# Designing a Minibinder for an Amycolatopsis HD Domain Protein

The target was an HD domain-containing protein from Amycolatopsis.

Target sequence: MAAPLFSPDEAELLVGAALLHDIGYSPELIDTGFHPIDGARYLRETGAPTRLVNLVAHHSCAYREAELRGLTGELAAFPAEVTPIRDALWWADMTTTPDGEMTTVDQRISEVQARYGPADLVTAFIRQAQGELVGAVERTEQHLQAAGIAHA

Starting binder sequence: RRLIDEARRAKERARADPLSIVRGDDDDDDVVYFVVNIGGTFIVLVLSFDDDEVSAVVVIIDDDGDVPPLPLPPPPRKIFRILSQIFGLVQ

Computed backbone of the complex, before any changes:
């Protein structure tokens, strides 16, 4: 028997954040060129709930990449949270390949580094963020196991 | 405008469940809707499968109703997997 990991309100928030986390890639929304910020700006402008906006802005350790891109000031408009919802969002993103297949966080990190190569900004970001991304995934998988929820 | 009408129908079919996956009706080949309600705002992801192509559009629905659809760039298969995993967590 699986116990719920999140309250109904938390579940709705997590699903919404997952649904919207990459909207900043939409050509209509490009502003800074950094999709976590561009998506969050759009969502705030349209009146989305504040916590949803901030989760999108910070998804998958975005603050590390913002530092490399010189966008820490822009990201500061969106407060970060350190919560199981954030960890679960990062887990879902980091355990899924671009082709829609399940993977492990370690394999996902290796794939990104191989795809972009050792000199790319994205590879530098992943190297700096690796511990935090793995931490979020491990905490989420431990919570799933403790709650008796099956996962791959 | 057709995507907005489709999203509203999916919202109505999902009305009793604030988190739902809704398949298209008989007229909509290979369309899947993920519907979520956050504080009265309905967010609908429309996944359309047309031959070998998959596309994703987000529709944000409020009570006043005229929200432009926002196409998501590739890869839509990743977002489908992510939401399926998360629905497993929260269902």
């Amino acid at each position: 028997m699986a116990a719920p990991l999140f309250s109904p309100d938390e579940a709705e928030l997590l699903v919404g954040a997952a649904l919207l986390h990459d909207i900043g890639y939409s050509p209509e929304l490009i502003d800074t060129g950094f999709h976590p910020i561009d998506g969050a700006r759009y969502l705030r402008e349209t009146g989305a709930p504040t916590r949803l906006v901030n989760l999108v802005a910070h998804h998958s350790c975005a603050y590390r990449e913002a530092e490399l891109r010189g966008l820490t000031g822009e990201l500061a408009a969106f407060p970060a949270e350190v919560t199981p919802i954030r960890d679960a969002l990062w887990w879902a993103d980091m355990t899924t390949t671009p082709d829609g297949e399940m993977t492990t966080v370690d394999q996902r990190i290796s794939e990104v580094q191989a795809r972009y190569g050792p000199a790319d900004l994205v590879t530098a970001f992943i190297r700096q963020a690796q511990g935090e991304l793995v931490g979020a995934v491990e905490r989420t998988e431990q919570h799933l196991q403790a709650a008796g929820i099956a996962h791959a | 405008r057709r995507l907005i009408d489709e999203a509203r129908r999916a919202k109505e079919r999902a009305r009793a469940d604030p988190l739902s996956i809704v398949r298209g009706d008989d007229d909509d080949d290979d369309v899947v809707y993920f519907v979520v309600n956050i504080g009265g705002t309905f967010i609908v992801l429309v996944l359309s499968f047309d031959d070998d192509e998959v596309s994703a559009v987000v529709v944000i629905i409020d009570d006043d109703g005229d929200v432009p659809p926002l196409p998501l760039p590739p890869p839509p298969r990743k977002i489908f997997r992510i939401l399926s995993q998360i629905f497993g967590l929260v269902q």

All structures and binding effects described here, however plausible, were computed rather than measured.

## Step 1: Positions 70, 79 and 81

The binder received three replacements: leucine 70 to glutamine, isoleucine 79 to tryptophan and arginine 81 to glutamine. Loop residue Leu70 had touched target Ile23, Ser26, Glu28, Leu29 and Tyr42. In the second helix, Ile79 had met target Leu19, and Arg81 had lain against Thr96 and Met102, hydrogen-bonding to the Gly100 backbone.

Bearing these replacements, the binder was predicted to bind far less strongly and was set aside. No reliable pose emerged, though a polar group at 70 or bulk at 79 may have disturbed hydrophobic packing.

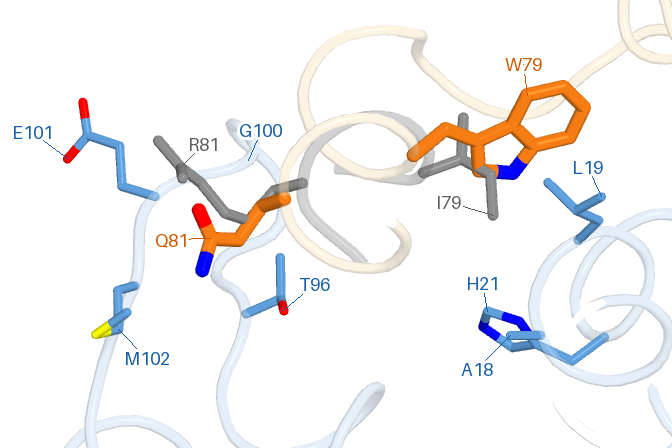
Arginine 81 to glutamine and isoleucine 79 to tryptophan near target Leu19, Thr96, Gly100 and Met102, with old side chains gray, new ones orange and target residues blue. These views use one predicted model apiece and draw its polar contacts as dashes; the text goes by what most predictions agree on, which may be fewer bonds.

## Step 2: Position 41

Threonine 41, in the binder's third strand, had no persistent target contact and was changed to tyrosine.

We would expect this variant to bind more strongly, and it became the running best. Tyr41 hydrogen-bonded to target Thr46 and lay against Thr46, Gly47, Ala48, Pro49 and Leu52. The longer side chain probably helped by covering surface that threonine could not reach.

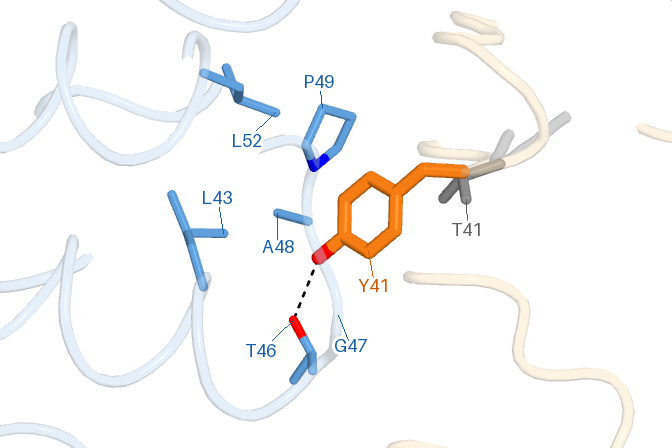
Threonine 41 to tyrosine beside target Thr46, Gly47, Ala48, Pro49 and Leu52.

## Step 3: Position 84

Serine 84, in the binder's second helix but without a lasting target contact, was changed to glutamine.

Predicted recognition of the target roughly equalled that of the running best, which was retained. Gln84 found no partner either, which probably explained the indifference.

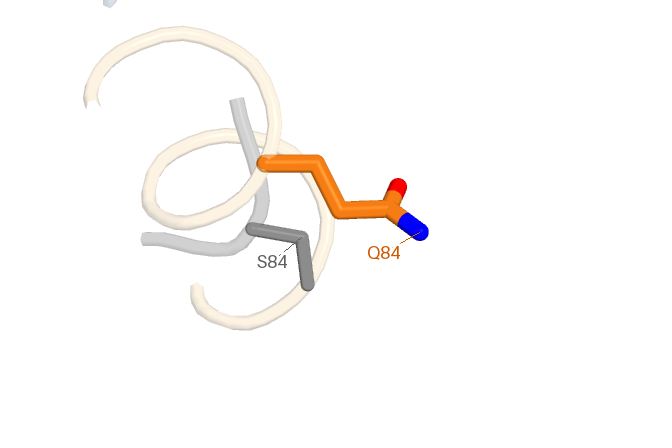
Serine 84 to glutamine, with no target residue near enough to draw.

## Step 4: Positions 67, 72 and 85

The replacements were valine 67 to leucine, leucine 72 to tyrosine and glutamine 85 to phenylalanine. In the binder's loop, Val67 had grazed target Tyr42 and Leu72 had rested on Ile23. Helical Gln85 had touched target Met102 and hydrogen-bonded to Thr96.

With the running best as the baseline, the set sharply lowered predicted affinity and was dropped. The complex could not be modelled with confidence. All three side chains grew, so crowding was possible, and phenylalanine could not supply glutamine's hydrogen bond.

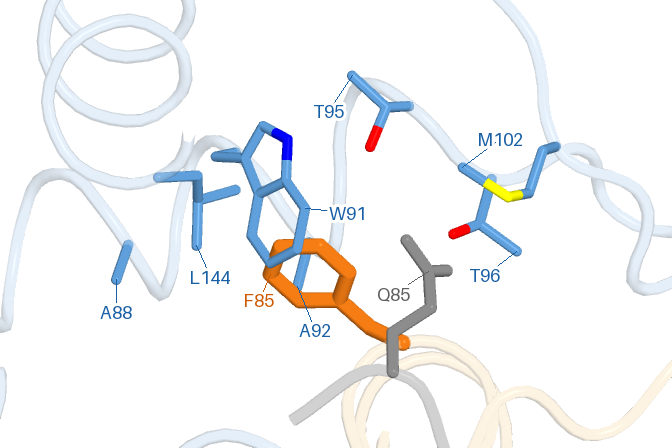
Glutamine 85 to phenylalanine, laid onto the earlier design's pose, near target Trp91, Thr95, Thr96 and Met102.

## Step 5: Positions 18, 38 and 60

This step changed proline 18 to glutamate, isoleucine 38 to phenylalanine and isoleucine 60 to tryptophan. Loop residue Pro18 had touched target Glu12. On the binder's strands, Ile38 had met target Glu12, Pro49 and Leu52, and Ile60 had met Tyr42.

Binding was predicted to be greatly weakened, so the running best stood. Phe38 added target Leu13 and Gly16, but binder Tyr41 lost Leu52, and Glu18 and Trp60 only brushed the target. Repulsion between Glu18 and target Glu12, or poorly fitting rings, may have been responsible.

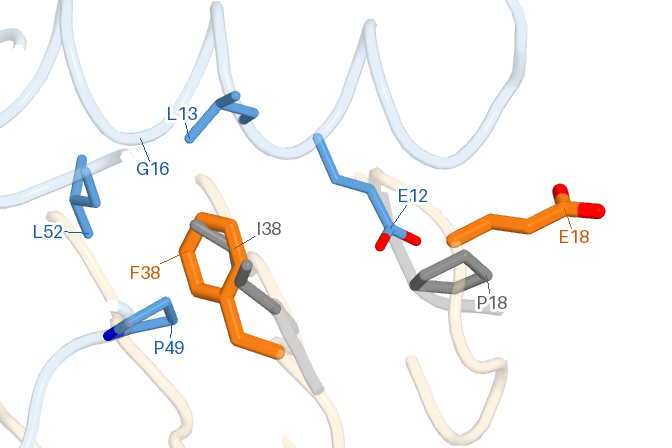
Isoleucine 38 to phenylalanine and proline 18 to glutamate, with target Glu12, Leu13, Gly16, Pro49 and Leu52.

## Step 6: Positions 37, 81 and 89

The replacements were asparagine 37 to leucine, arginine 81 to serine and leucine 89 to isoleucine. Strand residue Asn37 had skimmed target Glu12, and Arg81 had engaged Thr96, Gly100 and Met102. Helical Leu89 had touched target Leu5, Phe6, Trp91 and Leu144.

Predicted binding went up, and all three were carried forward. Leu37 remained peripheral, while Ser81 kept the hydrogen bond to the target's Gly100 backbone, suggesting that arginine's length and charge were dispensable. Ile89 held target Trp91 and Leu144 and traded Leu5 and Phe6 for Ile149. That may have been a better fit, but no replacement could be credited alone.

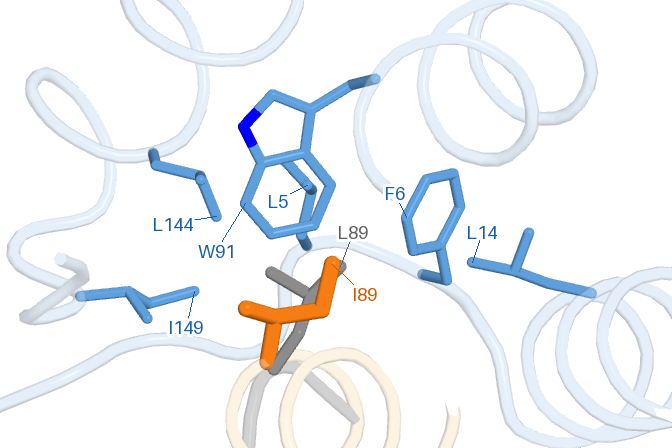
Leucine 89 to isoleucine among target Leu5, Phe6, Trp91, Leu144 and Ile149.

## Step 7: Positions 18, 41 and 83

Here the replacements were proline 18 to tryptophan, tyrosine 41 to tryptophan and leucine 83 to valine. Pro18 had touched target Glu12, Tyr41 had covered Thr46 through Pro49 and Leu52, and helical Leu83 had met Ala18 and Leu19.

So altered, the binder was predicted to bind much less strongly and was not kept. Val83 retained its partners, but Trp41 lost the hydrogen bond, Pro49 and Leu52. Trp18 spread onto target Ala11 and Val15, while binder Leu19 lost Ala11 and Glu12. The large rings may have displaced useful packing.

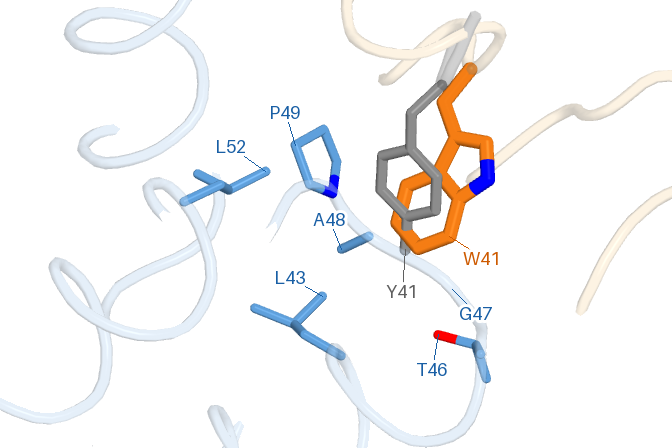
Tyrosine 41 to tryptophan near target Leu43, Thr46, Pro49 and Leu52.

## Step 8: Positions 37, 71 and 84

This step changed leucine 37 to alanine, proline 71 to arginine and serine 84 to glutamine. Leu37 had grazed target Glu12, loop residue Pro71 had hydrogen-bonded through its backbone to Ser26, and Ser84 had no steady partner.

We would expect stronger binding from this variant, which became the running best. The contacts stayed the same and did not explain the gain. Gln84 alone had been neutral earlier, hinting at an indirect effect of 37 or 71, perhaps through loop shape or the charge of this acid-rich pair of proteins.

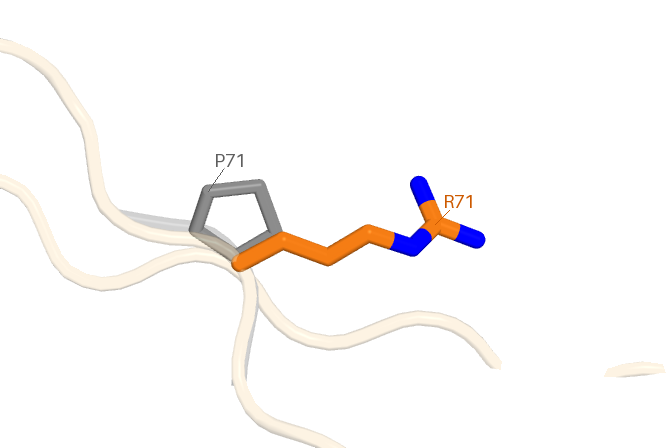
Proline 71 to arginine, with no target residue near enough to draw.

## Step 9: Positions 78, 82 and 86

The binder's second helix received three replacements: lysine 78 to leucine, isoleucine 82 to leucine and isoleucine 86 to valine. Lys78 had formed a salt bridge with target Asp93 and lain along Thr96, Thr97 and Pro98, near the like-charged Arg108. Ile82 had touched target Ala92 and Thr96, and Ile86 had touched Leu14, Val15 and Ala92.

Predicted recognition was far poorer, and the running best was retained. Leu78 reached only target Gly100, Leu82 lost Thr96, and Val86 lost Ala92. Thinner packing along the whole helix face was the likely cause.

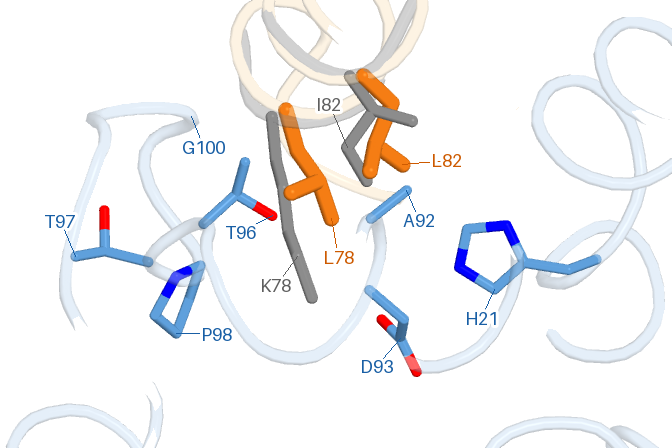
Lysine 78 to leucine and isoleucine 82 to leucine, with target Ala92, Asp93, Thr96, Pro98 and Gly100.

## Step 10: Position 78

Lysine 78, the binder's salt-bridge partner for target Asp93, was changed to arginine.

The replacement kept predicted affinity near baseline and was not adopted. Arg78 bridged target Asp22 as well as Asp93 and hydrogen-bonded to the backbones of Asp93, Thr96 and Thr97. The cost of shedding water from these polar groups, or packing lost at binder Val36 and Pro75, may have offset the new bonds.

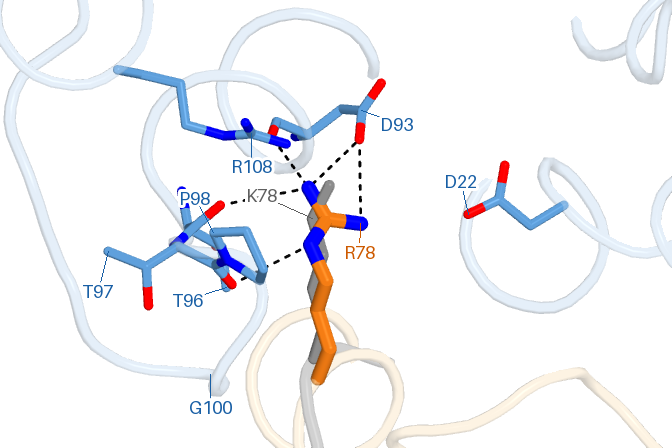
Lysine 78 to arginine near target Asp22, Asp93, Thr96, Thr97 and Arg108.

## Step 11: Positions 38, 41 and 73

The replacements were isoleucine 38 to valine, tyrosine 41 to phenylalanine and proline 73 to aspartate. Ile38 and Tyr41 had shared target Pro49 and Leu52, with Tyr41 also hydrogen-bonding to Thr46. Loop residue Pro73 had touched target Tyr25 and Ser26.

Binding was predicted to be essentially unchanged, and the running best stayed. Val38 exchanged target Glu12 for Leu13, and Asp73 moved to Pro27. Phe41 preserved tyrosine's packing without its hydrogen bond, suggesting that the hydroxyl was not essential.

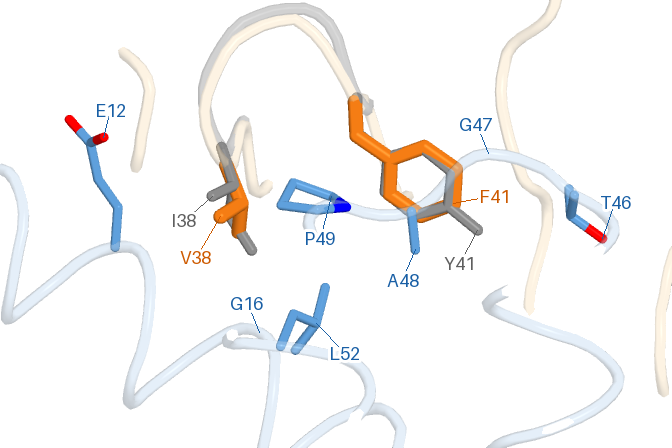
Tyrosine 41 to phenylalanine and isoleucine 38 to valine, with target Glu12, Thr46, Pro49 and Leu52.

## Step 12: Positions 19, 41 and 75

This step changed leucine 19 to isoleucine, tyrosine 41 to arginine and proline 75 to tyrosine. Binder Leu19, in the first strand, had touched target Ala11, Glu12 and Val15. Tyr41 had covered the patch around target Thr46, and loop residue Pro75 had met Pro98.

Predicted binding was about flat, so none was carried forward. Ile19 and Tyr75 kept the same partners. Arg41 gave up the ring's packing but hydrogen-bonded to the target's Thr46 backbone, which may have compensated. An aromatic ring thus seemed not to be the only workable choice.

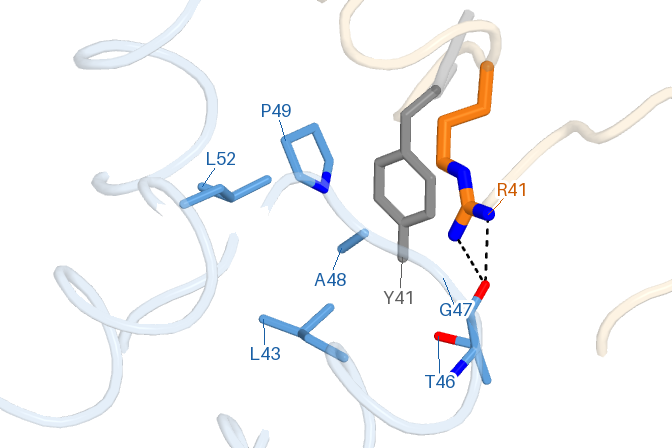
Tyrosine 41 to arginine beside target Thr46, Gly47, Ala48, Pro49 and Leu52.

## Step 13: Positions 72, 75 and 78

The replacements were leucine 72 to isoleucine, proline 75 to alanine and lysine 78 to methionine. Leu72 had touched target Ile23, Pro75 had touched Pro98, and Lys78 had paired with Asp93.

Bearing these replacements, the binder was predicted to bind with much the same strength, and the running best stood. Ile72 added target Asp22, and Ala75 kept Pro98. Met78 lay along target Asp93, Thr96, Thr97 and Pro98 without a salt bridge. Since lysine, arginine and methionine all reached this surface and leucine had not, length and flexibility probably mattered more than charge.

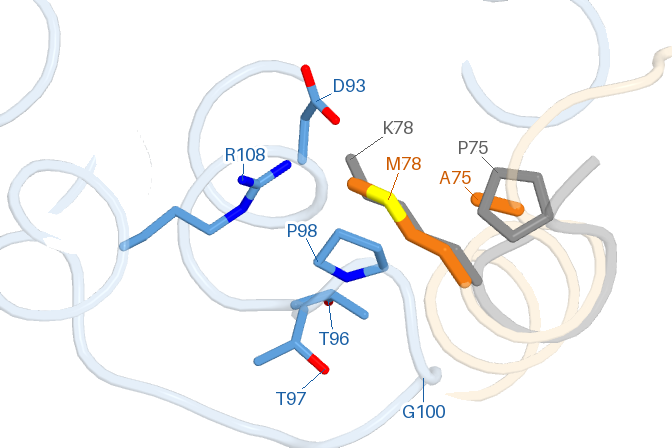
Lysine 78 to methionine and proline 75 to alanine near target Asp93, Thr96, Thr97, Pro98 and Arg108.

## Step 14: Position 85

Glutamine 85, which in the running best touched target Trp91 and Met102, was changed to lysine.

We would expect binding on par with the running best, which was retained. Lys85 kept target Trp91, lost Met102 and hydrogen-bonded to Thr95 and Thr96. Packing was apparently exchanged for polar bonds of similar worth.

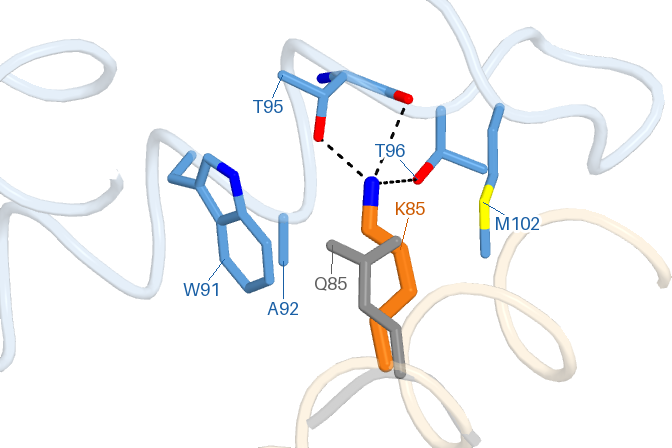
Glutamine 85 to lysine among target Trp91, Thr95, Thr96 and Met102.

## Step 15: Positions 38, 41 and 60

The binder's strands received three replacements: isoleucine 38 to tryptophan, tyrosine 41 to methionine and isoleucine 60 to histidine. Ile38 had touched target Glu12, Pro49 and Leu52, while Tyr41 and Ile60 had both met Thr46.

Predicted recognition was far poorer, and the variant was discarded. His60 hydrogen-bonded to target Tyr42. Trp38 left Glu12 and Leu52 and spread over much of tyrosine's former patch, while Met41 scarcely reached Thr46. The bulky ring may have forced the strands into a less favorable position.

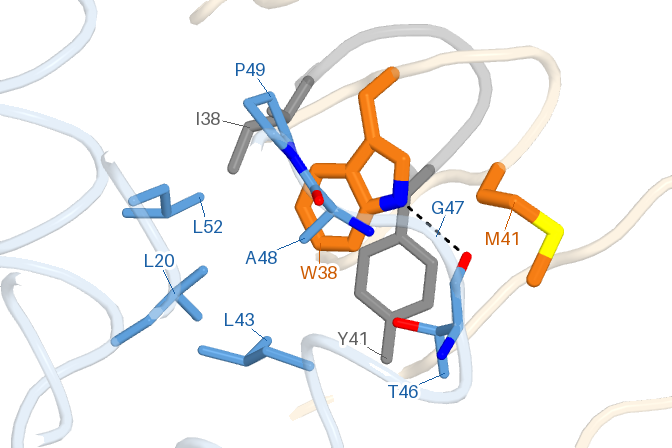
Isoleucine 38 to tryptophan and tyrosine 41 to methionine, with the old binder laid onto the new pose, near target Leu20, Leu43, Thr46, Pro49 and Leu52.

## The best design

The design from step 8 was best overall, with a confidently modelled interface and far stronger predicted binding than the start. It carried asparagine 37 to alanine, threonine 41 to tyrosine, proline 71 to arginine, arginine 81 to serine, serine 84 to glutamine and leucine 89 to isoleucine.

Final binder sequence: RRLIDEARRAKERARADPLSIVRGDDDDDDVVYFVVAIGGYFIVLVLSFDDDEVSAVVVIIDDDGDVPPLRLPPPPRKIFSILQQIFGIVQ

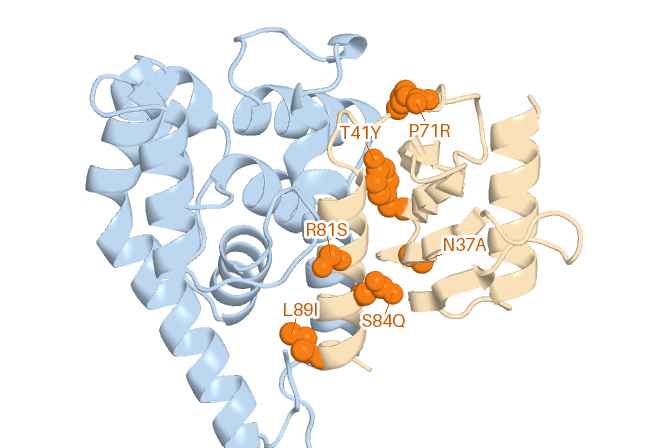
The whole final complex, with the target pale blue, the binder pale orange and side chains that differ from the start as orange spheres.

## What the target wants from a binder

The predictions favored a largely aliphatic binding face. Binder Leu19, Val36, Ile38, Ile43, Leu45 and Val58 covered the target's helical surface from Ala11 to Leu20. Binder Ile79, Ile82, Leu83, Ile86 and Ile89 extended that cover to target Trp91, Ala92 and Leu144, while Leu70 and Leu72 rested on Ile23.

They also favored a side chain at binder position 41 that engaged the target around Thr46. Tyrosine gave the only gain traceable to a single replacement, though phenylalanine and arginine were tolerated in combinations. Position 78 suited a long, flexible residue, charged or not. Serine sufficed at 81, glutamine or lysine served at 85, and extra polar bonds at 78 or 85 brought no predicted gain.

The predictions disfavored sets that placed large rings at binder positions 18, 38, 60, 72, 79 or 85, or tryptophan at 41, as well as the joint reshaping of 78, 82 and 86. Each of those losses came from several replacements at once, so these warnings applied to the combinations rather than to any one residue.